Shaping a minibinder for a TfoX/Sxy family protein

The target is a TfoX/Sxy family protein from a Chloroflexota bacterium, possibly a single domain of it. Its site combines strands and loops, with aromatic and methionine side chains lying among charged ones. The binder has 79 residues. Every structure and verdict on binding here is computed, and none has been checked by experiment.

Target sequence: MPREMPKFTKTPPEVVAAFDGASPARSDIARKTMFSYPALFVNGNMFAFTFGPKIAVRLDETGRAKATKAGARRFEPMPGRPMGEYVEVPAKDMKGASLKRWIADGLAYAETLPAKTAKTKKTASKNTSKKANK

Starting binder: HHRVTVREREGQADLFPNSAEVEHDGRTVRLRVEVVEPPDGSLLVGYRRADSEEWRATFMRAEEAERDGDTLRVPVVLD

Here is the predicted structure of the unmutated complex.
Amino acid sequence: MPREMPKFTKTPPEVVAAFDGASPARSDIARKTMFSYPALFVNGNMFAFTFGPKIAVRLDETGRAKATKAGARRFEPMPGRPMGEYVEVPAKDMKGASLKRWIADGLAYAETLPAKTAKTKKTASKNTSKKANK
Amino acid sequence: HHRVTVREREGQADLFPNSAEVEHDGRTVRLRVEVVEPPDGSLLVGYRRADSEEWRATFMRAEEAERDGDTLRVPVVLD
């Protein structure tokens, strides 16, 4: 079960600009970063982000089936390892009105989800974060 | 091999940032760690030295994750 580290590449500035230009202008949408990549959240639920040269959006099962018919693939942060409910926006749709629609679809799904509350438990630190590797 | 412990915080279920310190070659190394936990229970974990912009990542399937209550143990590789 070896884990291969993906090489992190910066999101090209034009992709960041397209992503931000396609983001909905609502006060309840938070723009944060994930590994220094732009990401969008609504009520604590992430629904869109850039990842290197790619953009991913979160969709429910029906939305993912429609997306596959439109040429999208599951988002894979590592080859062969699809991640959750995310699909990769097809290259042809990476800006303008097409991208706005992809992101709006992700938002529409994410709005149906419960607001995120991390499971609240008493915080316990039981670990040895002081190991050295020689 | 190093392992760092990250803790969940309220309101951060999909992406939760953390920081950690580890001993490496007799020196304390400060790390920024970010964990993405999609609905299928997998974990995409990014980490970097606090003084660097270079991220490294690992992906763990749900069955590969080392959980103990509200904490995760995350493998990291340091130079």

In the starting model, binder Leu15, Val36, Leu44 and Trp55 cover a hydrophobic surface that includes target Phe8, Met34, Phe35, Phe41 and Phe51. Each candidate adds mutations to the working design, the best binder so far, and is compared with it.

With E21M and T71S, which way does predicted binding move? Neither way, so the working design stays. Both positions lie on binder strands and make no lasting contact with the target before or after, which probably explains why they matter so little.

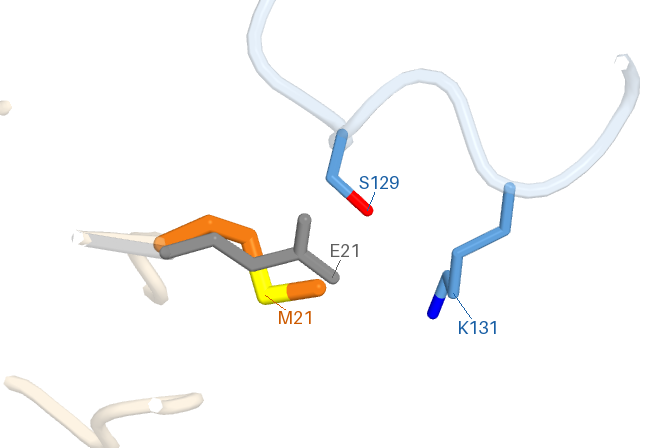
E21M is shown with target Ser129 and Lys131, with the old side chain gray, the new one orange and target residues blue. Here and below, any dashes link polar atoms that lie close in one sampled model; the discussion ignores those that don't recur across predictions.

Do D14S, E21D and D68E make a weaker binder? No, predicted binding is about the same, and they are not kept. The binder's loop residue Asp14 forms salt bridges with target Arg58 and Lys116 and hydrogen-bonds to the Met46 backbone. Serine trades these for a backbone hydrogen bond with target Gly44, so the charge appears dispensable here. Positions 21 and 68 remain outside the interface.

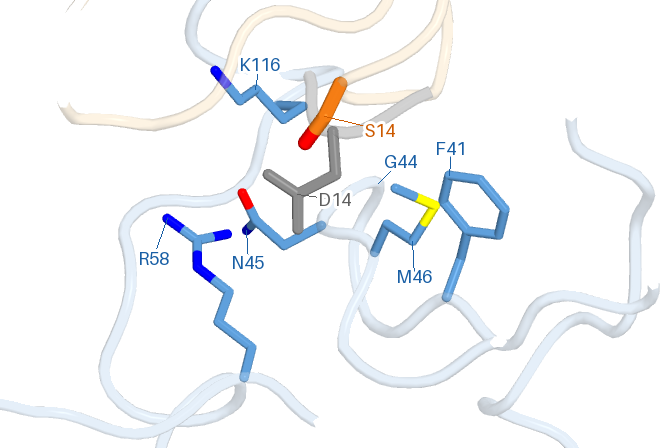
D14S is shown with target Gly44, Met46, Arg58 and Lys116.

How would H2E and W55T change engagement with the target? They weaken it in the model and are dropped. Trp55, in a binder loop, lies against target Phe8 and Phe35 and hydrogen-bonds to Ser36 and the Phe35 backbone. Threonine retains only Phe8, and the binder shifts, pulling its Leu44 off target Phe51 and Pro77. Losing the broad indole ring is the likelier cause, since binder His2 only grazes the target.

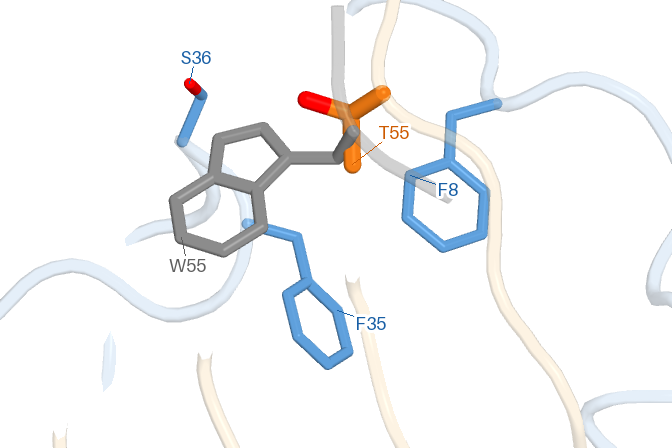
W55T is shown with target Phe8, Phe35 and Ser36.

Might the A13D and G46L variant be expected to bind more poorly? Yes, far more poorly, and it is discarded. No reliable bound arrangement emerges. In the working design, binder Ala13 rests against target Lys116 from a loop, while binder Gly46, on a strand, just brushes target Phe35. Leucine may not fit that gap, though the new aspartate could also contribute.

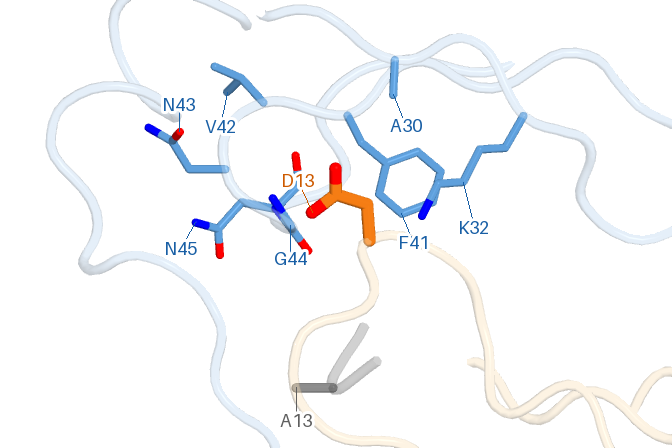
A13D is laid onto the earlier pose near target Phe41, Gly44 and Asn45.

Do G46R, R56K and F59W weaken or strengthen the predicted grip? They weaken it greatly, leaving no trustworthy pose, and are set aside. Binder Arg56 only skims target Phe8, whereas binder Phe59 nestles against target Pro77, Met78, Arg81 and Met83. Tryptophan might crowd that loop, and arginine at 46 would bring bulk and charge up to target Phe35.

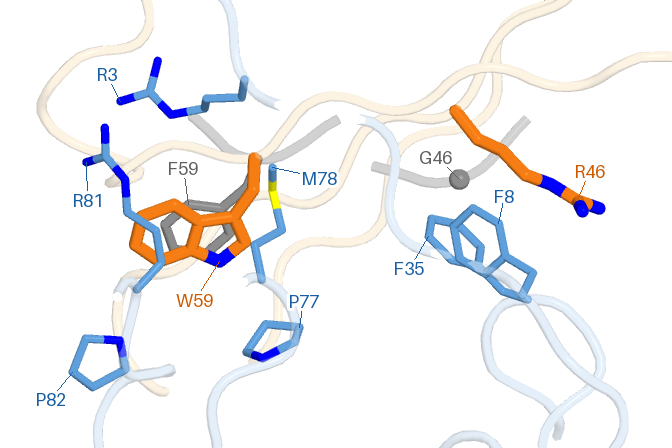
F59W and G46R are shown with target Phe8, Phe35, Pro77, Met78 and Arg81.

For the R9E and A57E variant, which way does predicted binding go? It improves, and this becomes the working design. Binder Ala57, in a loop, touches target Met5 and Phe8. The longer glutamate instead reaches target Phe35 and Phe51 and hydrogen-bonds to Tyr37, while binder Val36 and Leu44 gain packing. That reach plausibly helps, although R9E, which makes no steady contact, cannot be excluded.

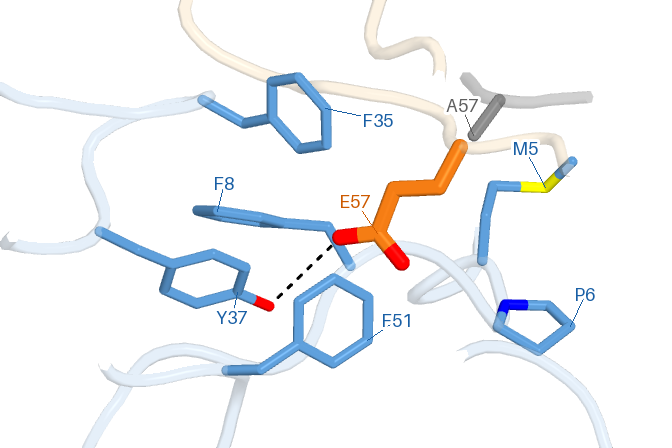
A57E is shown with target Met5, Phe8, Phe35, Tyr37 and Phe51.

Do R7S, D14W and R73Y make a weaker binder? Yes, much weaker by prediction, so they are dropped. Tryptophan at 14 leans on target Met46 and Lys116 but gives up the aspartate's salt bridges and hydrogen bonds, and the pose moves. Since serine was tolerated, bulk may matter more than lost charge. Binder position 7 also loses target Asn127, while 73 touches nothing.

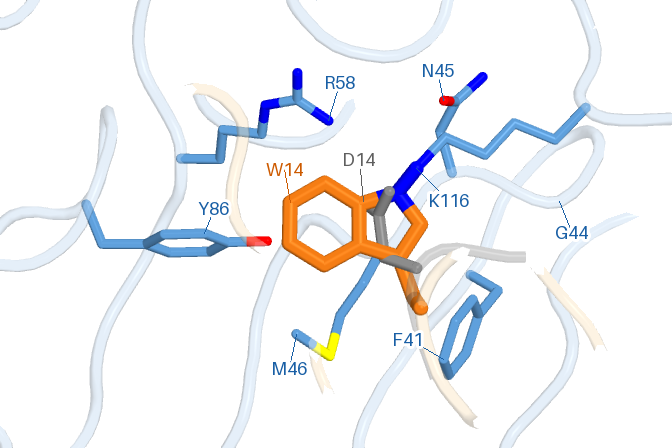
D14W is shown with target Gly44, Met46, Arg58 and Lys116.

How would V4L and G46A change engagement? The model has it falling sharply, with no dependable pose, and neither is kept. Binder Val4 sits on a strand clear of the target. Suspicion therefore falls on position 46, where even a methyl group may obstruct target Phe35 or disturb the binder's own strand.

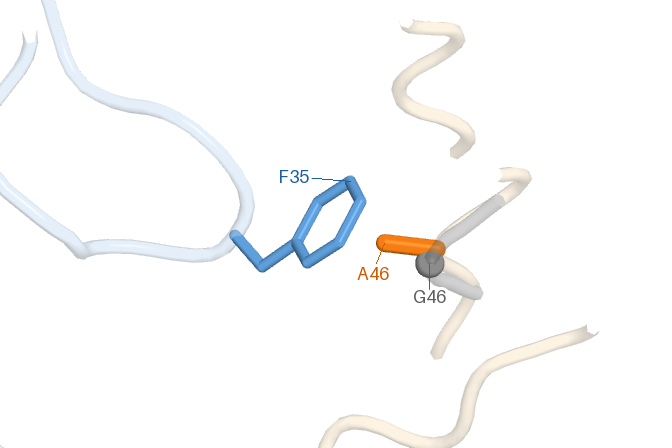
G46A is laid onto the earlier pose beside target Phe35.

Might V4L with S42N be expected to bind more poorly? Yes, and the working design stands. Binder Ser42, in a loop, lightly touches target Met83 and Gly84, whereas asparagine only grazes Pro82. Binder Asp14 and Val36 each lose a packing partner too. Leu4 stays out of contact, and because a pose survives this time, G46A looks more responsible for the previous collapse.

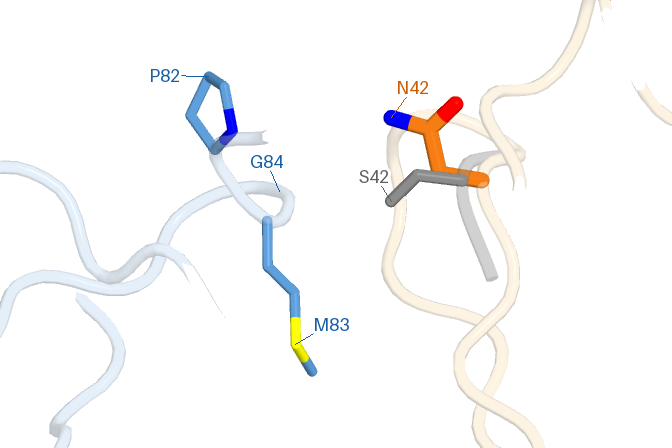
S42N is shown with target Pro82, Met83 and Gly84.

Do E57P, F59P and G69Q weaken or strengthen the grip? They strengthen it in the prediction, and all three are carried forward. Binder Pro57 exchanges the glutamate's partners for target Pro6, Phe8 and Met78, nonpolar company that suits its ring. Pro59 surrenders all of the phenylalanine's contacts, and Gln69 makes none. The binder resettles, its Ser42 now packing against target Met83 and hydrogen-bonding to the Gly84 backbone. The prolines may stiffen their loop favorably, but no mutation is tested alone.

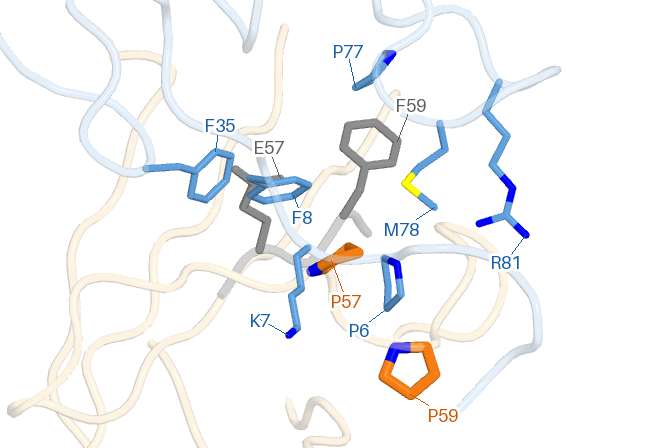
E57P and F59P are shown with target Pro6, Phe8, Pro77, Met78 and Arg81.

With T58S and A62P, which way does predicted binding move? It holds roughly level, and neither is adopted. Both binder loop positions start without steady contacts. Ser58 now brushes target Met5 and Pro62 rests against target Arg81, but with the pose also shifting, these additions bring no clear benefit.

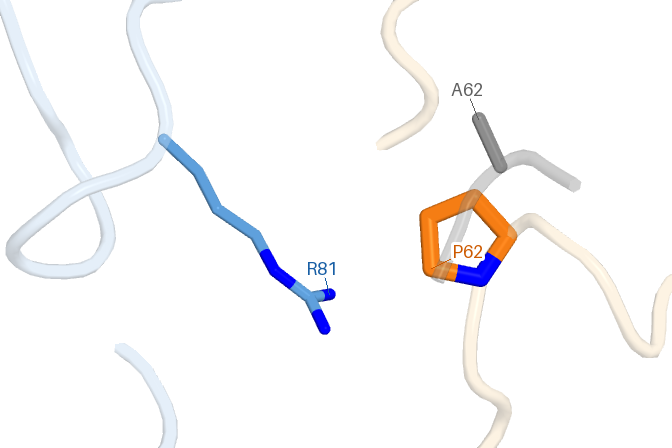
A62P is shown with target Arg81.

Do D14S, L15T and S42V make a weaker binder? Yes, a far weaker one is predicted, and they are discarded. Binder Leu15 reaches from its strand to target Met34 and Phe41, but the shorter threonine touches only Met34. Valine at 42 loses the Met83 packing and the hydrogen bond to target Gly84, and Ser14 loses the bridge to target Arg58. Given the earlier tolerance of D14S, the other two are likelier culprits.

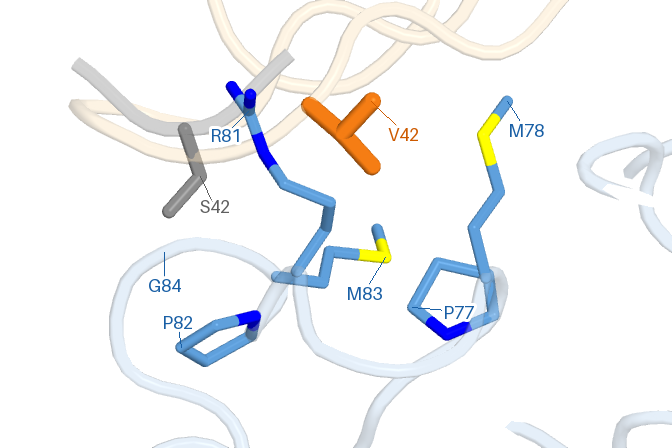
S42V is shown with target Pro82, Met83 and Gly84.

How would R27E and A62P change engagement? They strengthen it in the model, giving a new working design. Binder Pro62 again meets target Arg81, which alanine does not, and the pose shifts. Position 27, on a binder strand, is out of contact either way. A62P brought no gain alongside T58S, so contacts do not explain the difference. A more negative binder might suit this lysine-rich target.

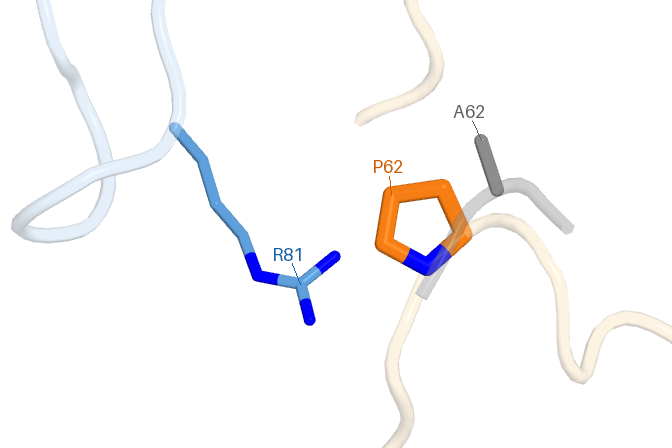
A62P is shown beside target Arg81.

Might D40N, S42A and G46S be expected to bind more poorly? Yes, drastically so, with no credible pose, and they are dropped. Binder Asp40 and Ser42 hydrogen-bond to the target backbone at Glu85 and Gly84. Asparagine would remove a like-charge pairing with Glu85, but alanine lacks serine's hydroxyl, and position 46 again gains a side chain near target Phe8 and Phe35. The effects cannot be separated.

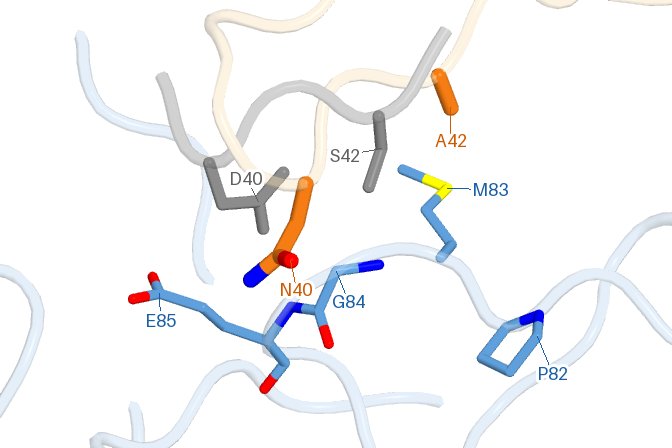
D40N and S42A are laid onto the earlier pose near target Met83, Gly84 and Glu85.

Do D14S, L15K and E34N weaken or strengthen the predicted grip? They weaken it severely and are not kept. Lysine at 15 abandons target Met34 and Phe41, probably because a charge suits that greasy patch badly. On a binder strand, Asn34 still touches target Phe35 but lacks the glutamate's hydrogen bond to its backbone. Ser14 swaps target Met46 and Arg58 for Phe41, and the shifted binder's Ser42 loses its hold.

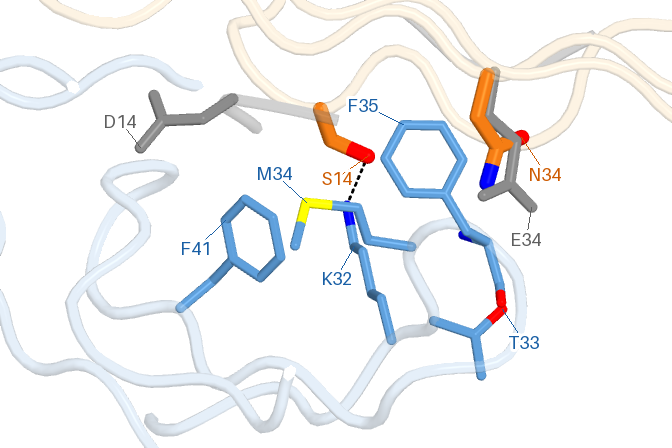
D14S and E34N are shown with target Met34, Phe35 and Phe41.

For the S42K, R56Y and E63F variant, where does predicted binding go? Steeply down, with no convincing pose, so the working design stays. Lysine may be too long for the binder's close approach to target Met83 and Gly84. Tyrosine replaces an arginine lying against target Lys7, and phenylalanine cannot form binder Glu63's salt bridge with target Arg81. Any of these loop changes could contribute.

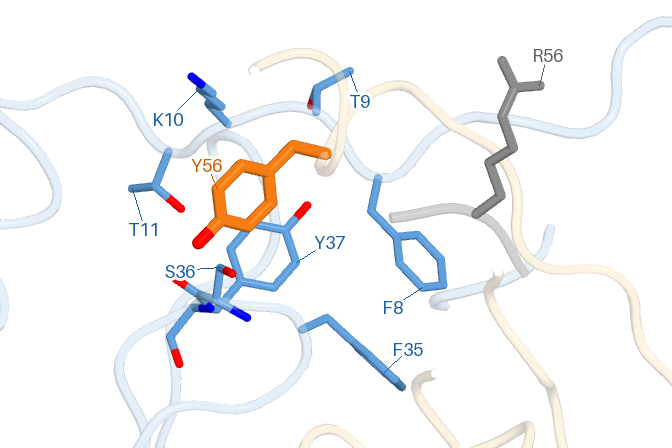
R56Y is laid onto the earlier pose near target Phe8, Lys10 and Ser36.

Do D14G and E34P make a weaker binder? Yes, far weaker in the model, which finds no reliable pose, and both are dropped. Glycine removes the side chain that meets target Met46 and Arg58. Proline cannot donate a backbone hydrogen bond and may distort the binder strand running beside target Phe35.

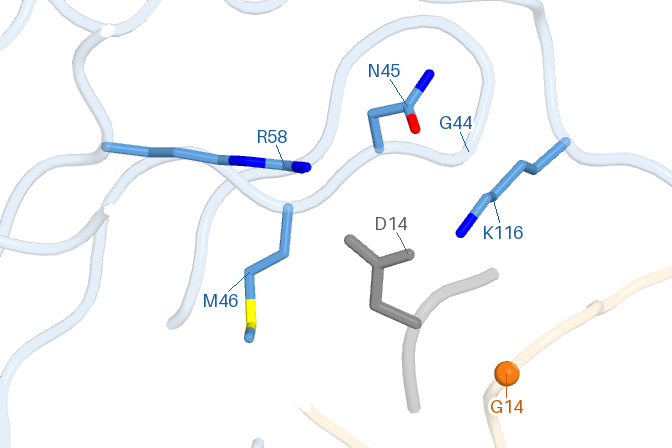
D14G is laid onto the earlier pose near target Met46, Arg58 and Lys116.

How would P57M and R61P change engagement? They greatly weaken it by prediction and are set aside. Binder Met57 keeps target Pro6, Phe8 and Met78, trading Met5 for Phe51. Pro61 removes a positive charge near target Arg81, yet the pose shifts and binder Pro62 and Glu63 both lose that arginine. Moving a proline within this loop probably changes its shape, outweighing any relief from repulsion.

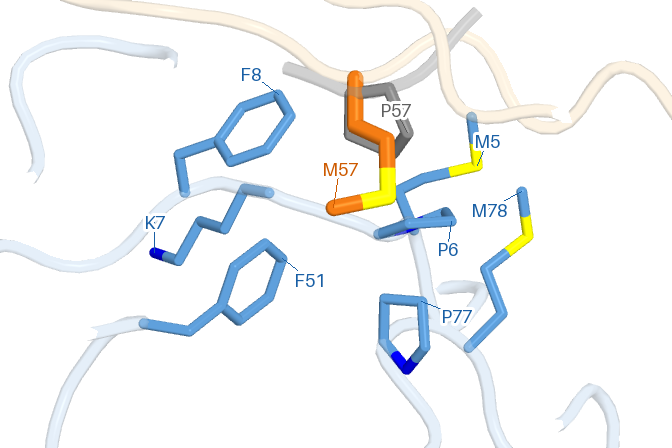
P57M is shown with target Pro6, Phe8, Phe51 and Met78.

The best design overall carries R9E, R27E, A57P, F59P, A62P and G69Q. It is predicted to bind far better than the starting binder, with a confidently modelled interface.

Final binder: HHRVTVREEEGQADLFPNSAEVEHDGETVRLRVEVVEPPDGSLLVGYRRADSEEWRPTPMRPEEAERDQDTLRVPVVLD

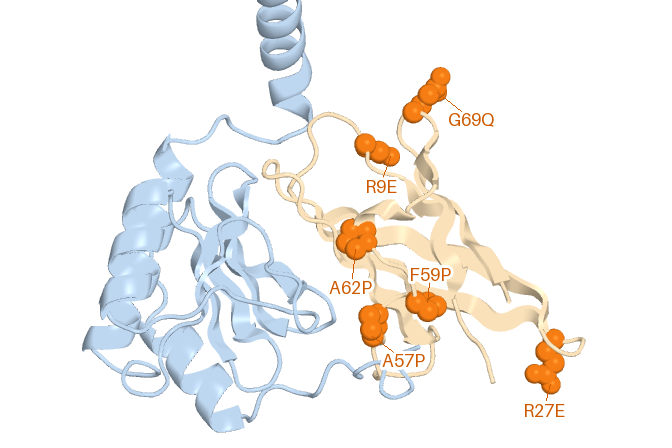
The final complex shows the target in pale blue, the binder in pale orange and side chains that differ from the start as orange spheres.

What does this target want from a binder? The predictions favor a hydrophobic center, with binder Leu15 on target Met34 and Phe41, Val36 and Leu44 around target Phe35, and Trp55 across target Phe8 and Phe35. Around it they favor hydrogen bonds to the target backbone from binder Glu34, Asp40 and a small Ser42, and acidic side chains at binder 14 and 63 facing target Arg58 and Arg81, although serine at 14 was once tolerated. The best model also has prolines at binder 57, 59 and 62, with Pro57 tucked against target Pro6, Phe8 and Met78.

Because mutations came in groups, the warnings are inferences. The predictions favor keeping glycine at binder 46, since every candidate with a side chain there lost its pose. They also argue against bulk at 14, polar or charged residues at 15, replacing Ser42, shrinking Trp55, and proline at 34 or 61.